Side-chain replacements in a minibinder for a DUF4351 protein

The target is a DUF4351 domain-containing protein from Nostocales.

Target sequence: MRESVIYQDIQQEKALSIVIRQLRRKVGTVPPAQLLKIQALDSTQLDDLAEALLDFSDLTDLEAWLAQNQS

Starting binder sequence: MEREIRIIERQIREIARLLKQVRDGFIRRFLAGIKNRLVTLFNWVLRHKRNGSESPSTILSSLNMLIMLLGQLRDRVKQVIAEENS

Computed backbone of the complex, before any changes:
């Protein structure tokens, strides 16, 4: 069975949707500037965020994580 | 900042036009979904700009990220069209 050119994009978008939902539960409304940074993460960074968010208490934790994980 | 807004608007129109050329309905809807998410974020950024709820530097950074993400989407849509036509 041939993989489509967008198979990895589909998996990334599924993961992104889950992470954004989980973030909303952990830290509330995420502003668009942070959502754009999250949208731009690669798959490894997104997996790292998925693990880190389990310990987030508020938006400041997300902001710190994004600052540390963007270069 | 008005330059970035005009670029984004042009990108959105181009992507909408290219999506009409994608034959696979599932792939077309998937890519359109990404476009719609980026449009929603664009409108949200513009709302913050109008309301003054974010600094000008944050607004500009967000617009530049949108330009990059829309460019990546456009390139992916073109790649799908090319593969469908090969």
């Amino acid at each position: 069975m041939r993989e489509s050119v967008i198979y990895q994009d589909i998996q990334q978008e599924k993961a992104l949707s889950i992470v954004i939902r989980q973030l909303r539960r952990k830290v509330g409304t995420v502003p668009p500037a942070q959502l754009l940074k999250i949208q731009a993460l690669d798959s490894t960074q997104l997996d790292d965020l998925a693990e880190a968010l389990l310990d987030f208490s508020d938006l400041t934790d997300l902001e710190a994580w994004l600052a540390q994980n963007q270069s | 900042m008005e330059r970035e807004i005009r670029i984004i608007e042009r990108q959105i129109r181009e992507i909408a036009r290219l999506l009409k050329q994608v034959r696979d309905g599932f792939i077309r809807r998937f890519l359109a979904g990404i476009k719609n998410r980026l449009v929603t974020l664009f409108n949200w950024v513009l709302r913050h700009k109008r309301n003054g709820s974010e600094s000008p530097s944050t607004i500009l950074s967000s617009l530049n990220m949108l330009i990059m993400l829309l460019g990546q989407l456009r390139d992916r849509v073109k790649q799908v069209i090319a593969e469908e036509n090969s």

All structures here are predictions, and every effect on binding is computed from the modelled interfaces rather than measured.

Q: What does p.Leu41Met do in the binder's second helix?

A: It gives a poorer predicted binder. Methionine keeps leucine's contacts with target Pro32, Leu35 and Leu36, and both it and binder Arg37 reach target Gln39. However, binder Trp44 loses target Thr29 and binder Val45 loses Pro32, suggesting that the longer chain unsettles its neighbours. The starting sequence remains the template, the best design so far, on which the next is built.

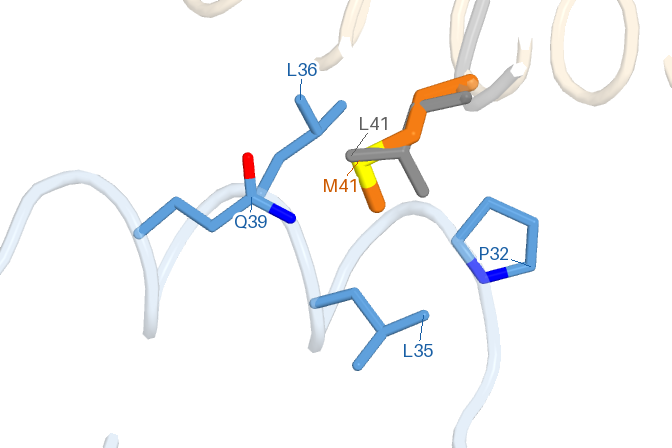
Binder p.Leu41Met, with the old side chain gray, the new one orange, and target Pro32, Leu35, Leu36 and Gln39 blue. These views use one predicted model apiece and draw its polar contacts as dashes; some don't hold up in repeat predictions, and the text doesn't count them.

Q: How does p.Trp44Val, one turn along, compare?

A: Predicted binding is about the same, so the template stays. Tryptophan spans target Thr29, Pro32 and Leu35, whereas the small valine reaches only Pro32. The ring's extra coverage appears to add little.

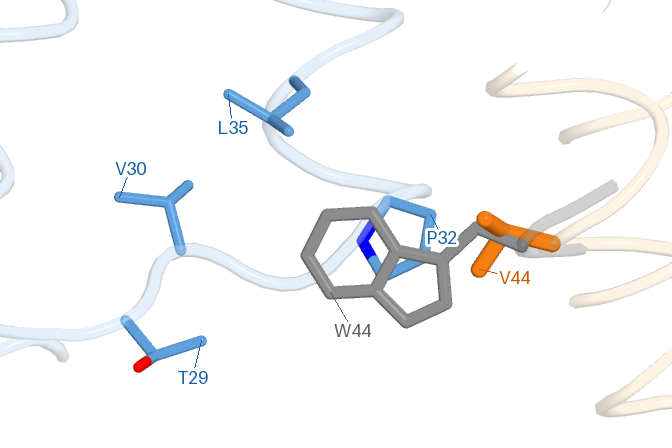
Binder p.Trp44Val beside target Thr29, Val30, Pro32 and Leu35.

Q: What about p.Leu69Lys in the binder's third helix?

A: This design is a far poorer predicted binder. Leucine rests against target Gln39 and Ala40, while lysine offers only a hydrogen bond to the Gln39 backbone. That probably cannot repay the lost nonpolar contact and the cost of partly burying a charge.

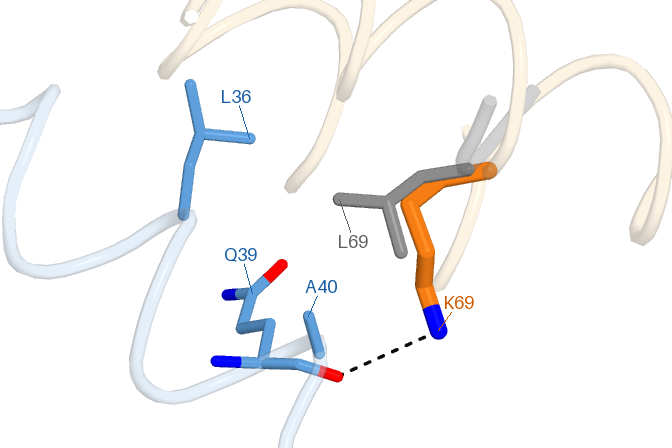
Binder p.Leu69Lys with target Leu36, Gln39 and Ala40.

Q: What follows from p.Arg76Ile, further along that helix?

A: The result is a much poorer predicted binder, with no reliable placement on the target. Arginine touches target Ile6 and forms a salt bridge with Asp9. Short, uncharged isoleucine cannot make that bridge, which may be an anchor for the complex.

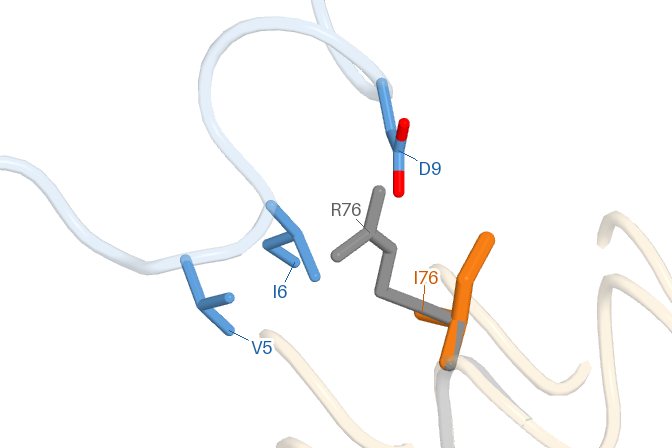
Binder p.Arg76Ile laid onto the template's pose, with target Val5, Ile6 and Asp9.

Q: How does p.Arg37Leu fare in the second helix?

A: It is a far poorer predicted binder, and its position on the target is uncertain. Arginine pairs with the negative charge of target Glu13. Leucine cannot, so this salt bridge also seems important.

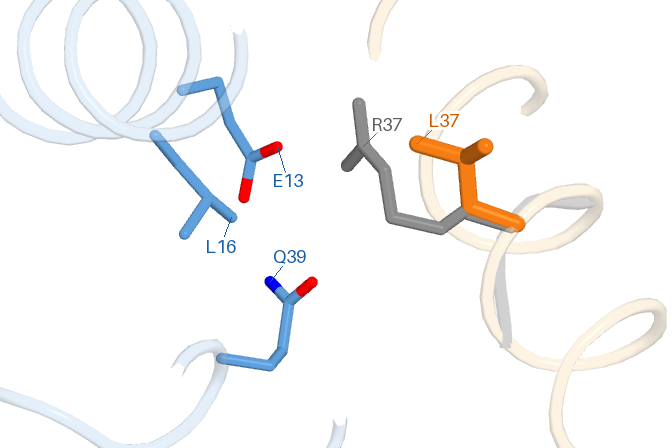
Binder p.Arg37Leu laid onto the template's pose, with target Glu13, Leu16 and Gln39.

Q: What happens when p.Arg76Phe accompanies p.Glu83Val?

A: Together they make a much poorer predicted binder, for which no dependable complex emerges. In the template, Glu83, near the end of the third helix, only grazes target Val5. Losing the bridge from binder Arg76 to target Asp9 would fit the isoleucine result, but the two replacements are not separated here.

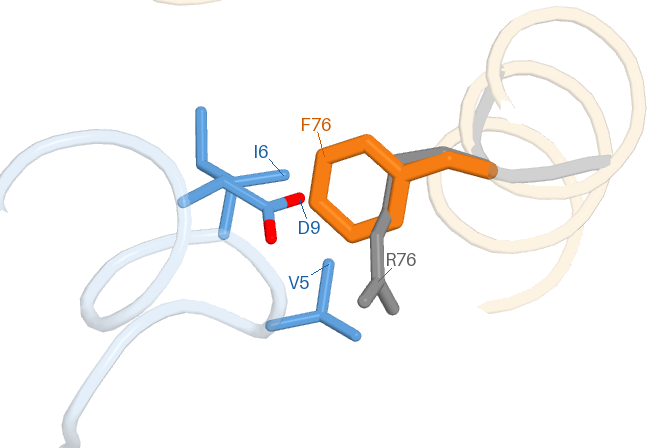
Binder p.Arg76Phe laid onto the template's pose, with target Val5, Ile6 and Asp9.

Q: And p.Leu41Trp with p.Glu83Ile?

A: Again the design is a far poorer predicted binder that cannot be placed with confidence. Tryptophan may be too bulky for leucine's place among target Pro32, Leu35 and Leu36, though the isoleucine near target Val5 could also contribute.

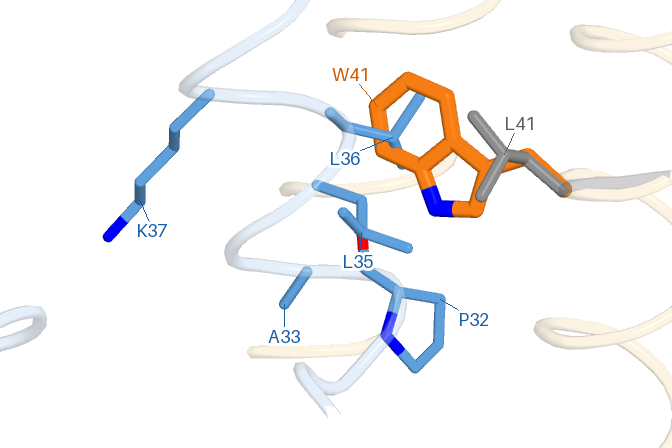
Binder p.Leu41Trp laid onto the template's pose, with target Pro32, Ala33, Leu35, Leu36 and Lys37.

Q: What is the effect of p.Arg76Lys?

A: It yields a far better predicted binder, which becomes the template. Lysine gives up the contact with target Ile6 but keeps the salt bridge to Asp9, lies against that residue and hydrogen-bonds to the backbone of target Val5. Unlike isoleucine or phenylalanine it preserves the positive charge, and it may position that charge better than the longer arginine.

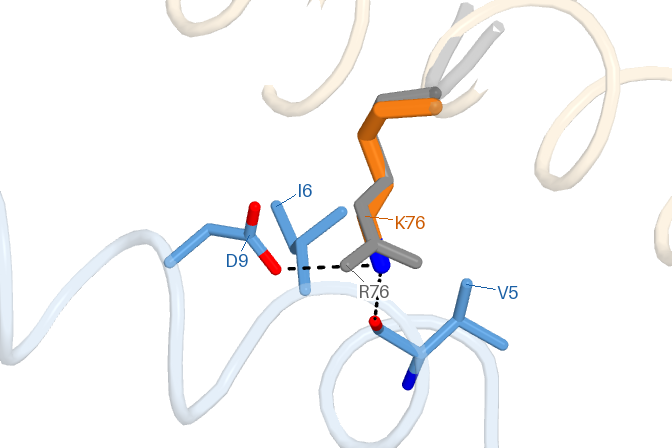
Binder p.Arg76Lys with target Val5, Ile6 and Asp9.

Q: What does p.Ile34Lys do in the second helix?

A: This is a better predicted binder, and Lys34 joins Lys76 in the template. Isoleucine simply leans on target Glu13. Lysine keeps that contact and adds salt bridges to target Asp9 and Glu13, so a positive charge appears to suit this acidic patch.

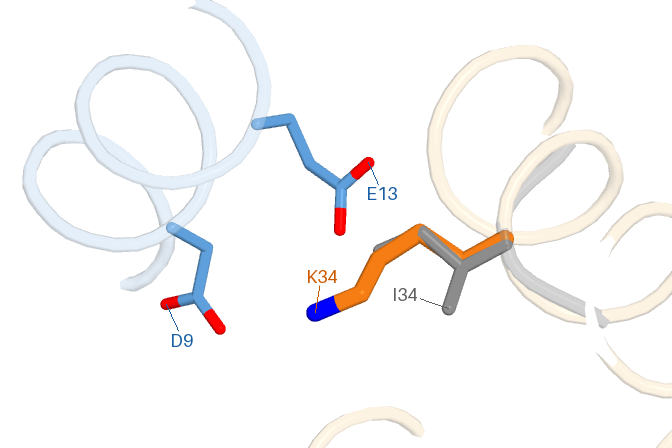
Binder p.Ile34Lys with target Asp9 and Glu13.

Q: How does p.Ser62Phe in the third helix turn out?

A: A much poorer predicted binder results. Serine scarcely reaches target Ala33 and Leu36, and phenylalanine presses on both. Yet binder Val45 and His48 lose target Pro32, and binder Lys76 sits less closely against target Asp9. The ring may be wedging the surfaces apart.

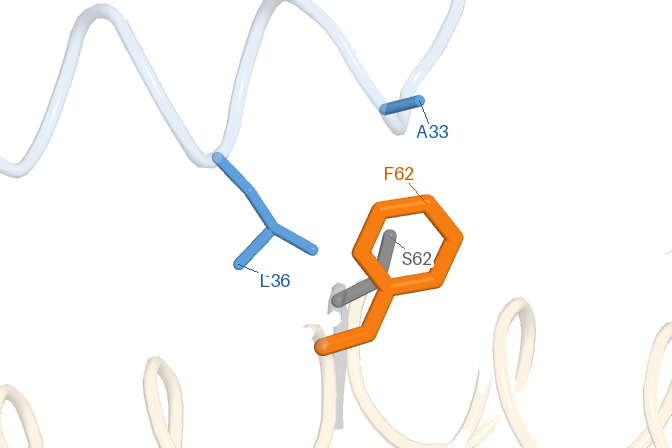
Binder p.Ser62Phe beside target Ala33 and Leu36.

Q: What comes of p.Gln79Met in the same helix?

A: The design is neither a better nor a poorer predicted binder, and Gln79 stays. Both side chains touch target Val5. Making this contact less polar brings no clear benefit, even though binder Lys76 now also meets target Ile6.

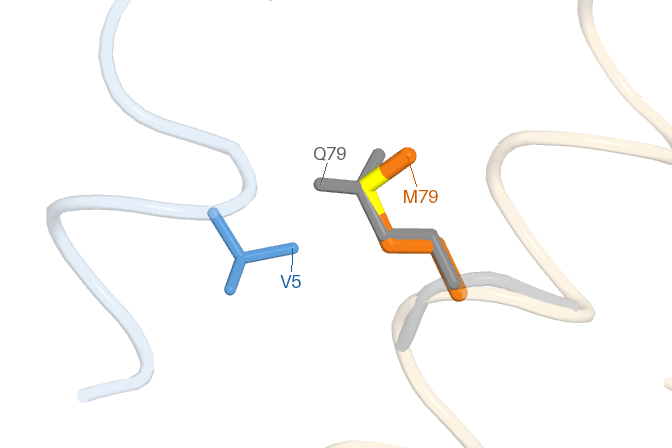
Binder p.Gln79Met beside target Val5.

Q: What about p.Phe30Arg in the second helix?

A: It makes a far poorer predicted binder. Phenylalanine covers target Asp9, Ile10 and Glu13, while arginine retains only Ile10 and bridges to neither acid. Binder Lys76 also loses its hydrogen bond to target Val5. Despite the nearby negative charges, this position seems to call for a broad nonpolar face.

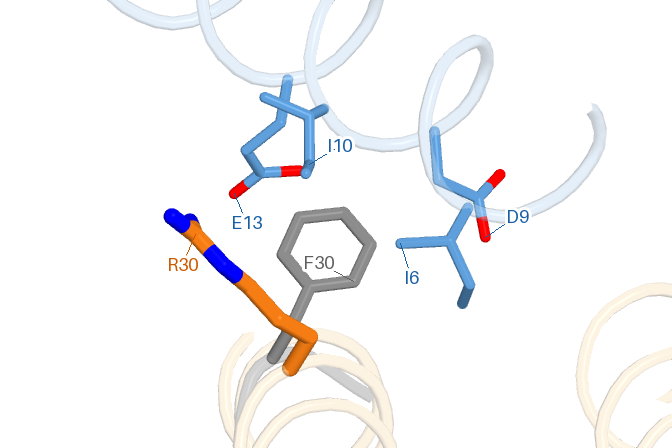
Binder p.Phe30Arg with target Ile6, Asp9, Ile10 and Glu13.

Q: How do p.Trp44Met and p.Gln72Met fare together?

A: They leave predicted binding about level, and neither is kept. Met44 touches only target Pro32, where tryptophan also reaches Thr29, Pro31 and Leu35. Binder position 72, in the third helix, has no consistent target contact with either side chain.

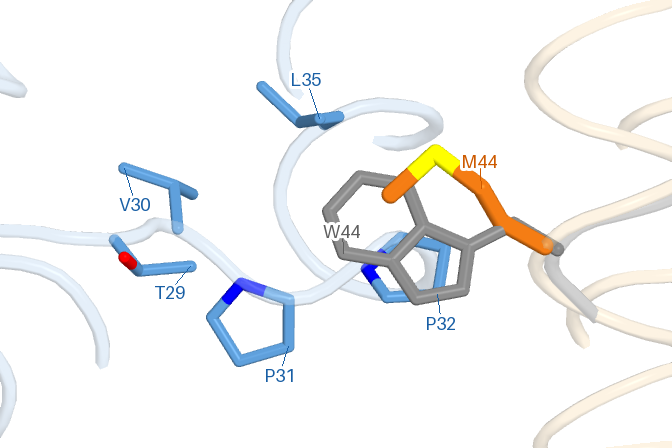
Binder p.Trp44Met with target Thr29, Val30, Pro31, Pro32 and Leu35.

Q: What does p.Met65Ala do in the third helix?

A: It gives a comparable predicted binder, so the template is unchanged. Methionine lies across target Leu36 and Lys37, whereas alanine just brushes Leu36. The flexible methionine apparently gains little overall from those contacts.

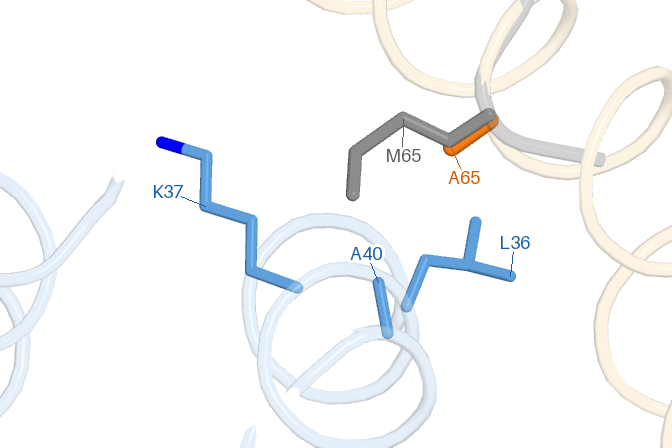
Binder p.Met65Ala with target Leu36, Lys37 and Ala40.

Q: And p.Met65Ile with p.Glu83His?

A: The pair makes a better predicted binder, and both enter the template. Ile65 keeps the contacts with target Leu36 and Lys37, and His83 meets target Val5, as Glu83 does by this stage. Binder Phe30 gains contact with target Ile6. These largely unchanged contacts do not clearly explain the gain, and neither replacement can be credited alone.

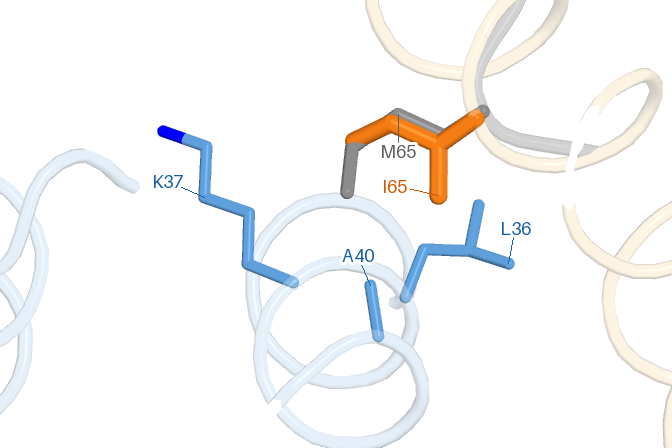
Binder p.Met65Ile with target Leu36, Lys37 and Ala40.

Q: What follows from combining p.Leu41Ala and p.Ile65Phe?

A: This design is a much poorer predicted binder. Alanine leaves target Pro32 and Leu35 and hardly reaches Leu36, while binder Trp44 and Val45 lose target Leu35 and Pro32, respectively. Phe65 keeps target Lys37 but trades Leu36 for Ala40 and Gln70. A looser fit over this nonpolar patch is a likely cause, though each replacement's share is unknown.

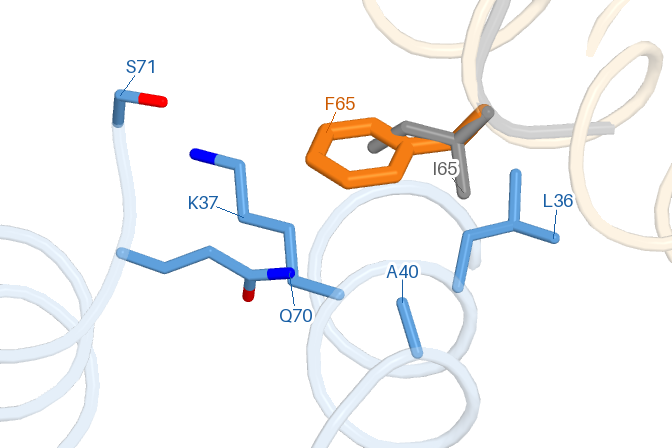
Binder p.Ile65Phe with target Leu36, Lys37, Ala40, Gln70 and Ser71.

Q: How does p.Trp44Met behave on its own?

A: As a predicted binder it roughly matches the template, which keeps Trp44. Methionine holds target Pro32 but drops Thr29, Pro31 and Leu35, and binder Val45 slips off Pro32. As with valine, a smaller nonpolar side chain seems sufficient.

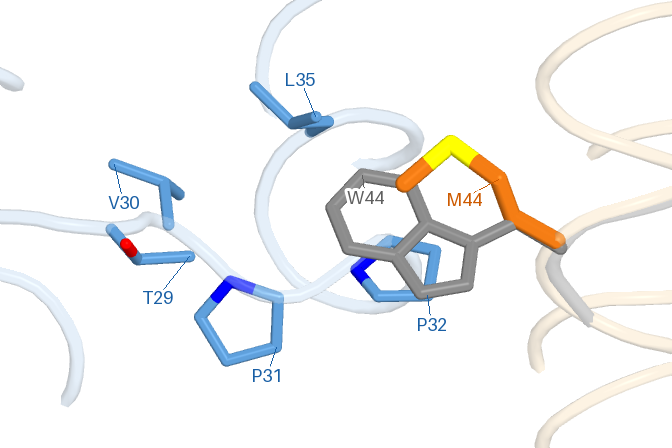
Binder p.Trp44Met beside target Thr29, Val30, Pro31, Pro32 and Leu35.

Q: What is the effect of the neighbouring p.Val45Pro?

A: It produces a poorer predicted binder. Proline still touches target Pro32, but binder His48 loses that residue and binder Trp44 loses target Leu35. Proline lacks the backbone hydrogen needed for helical bonding, so it may distort the second helix.

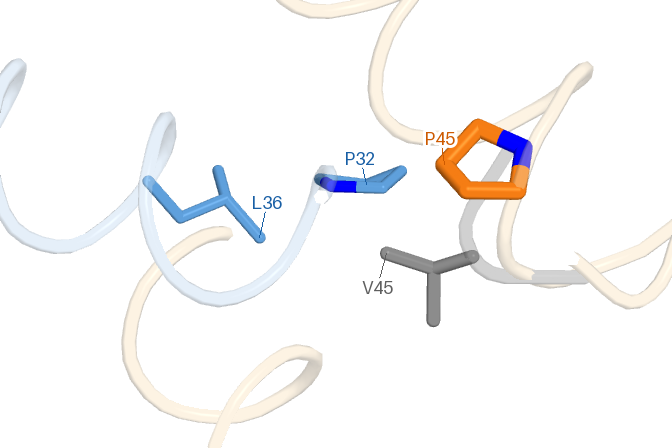
Binder p.Val45Pro with target Pro32 and Leu36.

Q: Which design is best overall?

A: The one carrying p.Ile34Lys, p.Met65Ile, p.Arg76Lys and p.Glu83His. It is a far better predicted binder than the start, with a confidently modelled interface.

Final sequence: MEREIRIIERQIREIARLLKQVRDGFIRRFLAGKKNRLVTLFNWVLRHKRNGSESPSTILSSLNILIMLLGQLRDKVKQVIAHENS

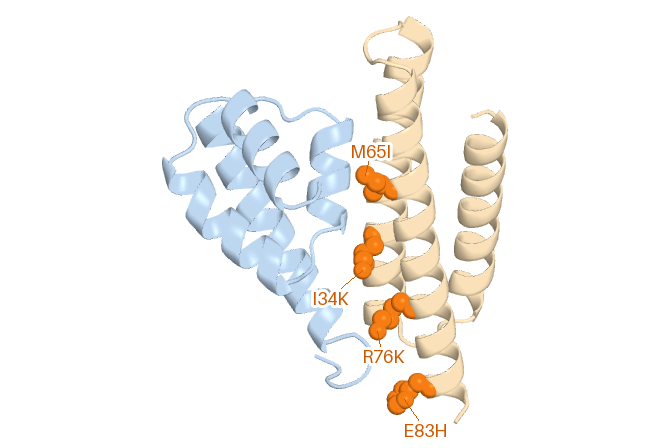
The whole final complex, with the target pale blue, the binder pale orange and side chains that differ from the start as orange spheres.

Q: What does this target want from a binder?

A: The predictions favor positive charges facing target Asp9 and Glu13, supplied by binder Lys34, Arg37 and Lys76, with lysine preferred over arginine at 76. Beside them they favor aromatic Phe30, which covers target Ile6 and Ile10 together with binder Phe26.

Along the target's stretch from Pro32 to Ala40, they favor medium-sized nonpolar side chains, especially binder Leu41 and Leu69. Binder Ile65 and His83 are supported only as a pair. Binder positions 44 and 65 tolerate smaller nonpolar residues, and 79 accepts methionine.

On the binder, the predictions argue against removing the charge at 37 or 76, adding a positive one at 30 or 69, replacing Leu41, placing a bulky ring at 62, or putting proline into the helix at 45.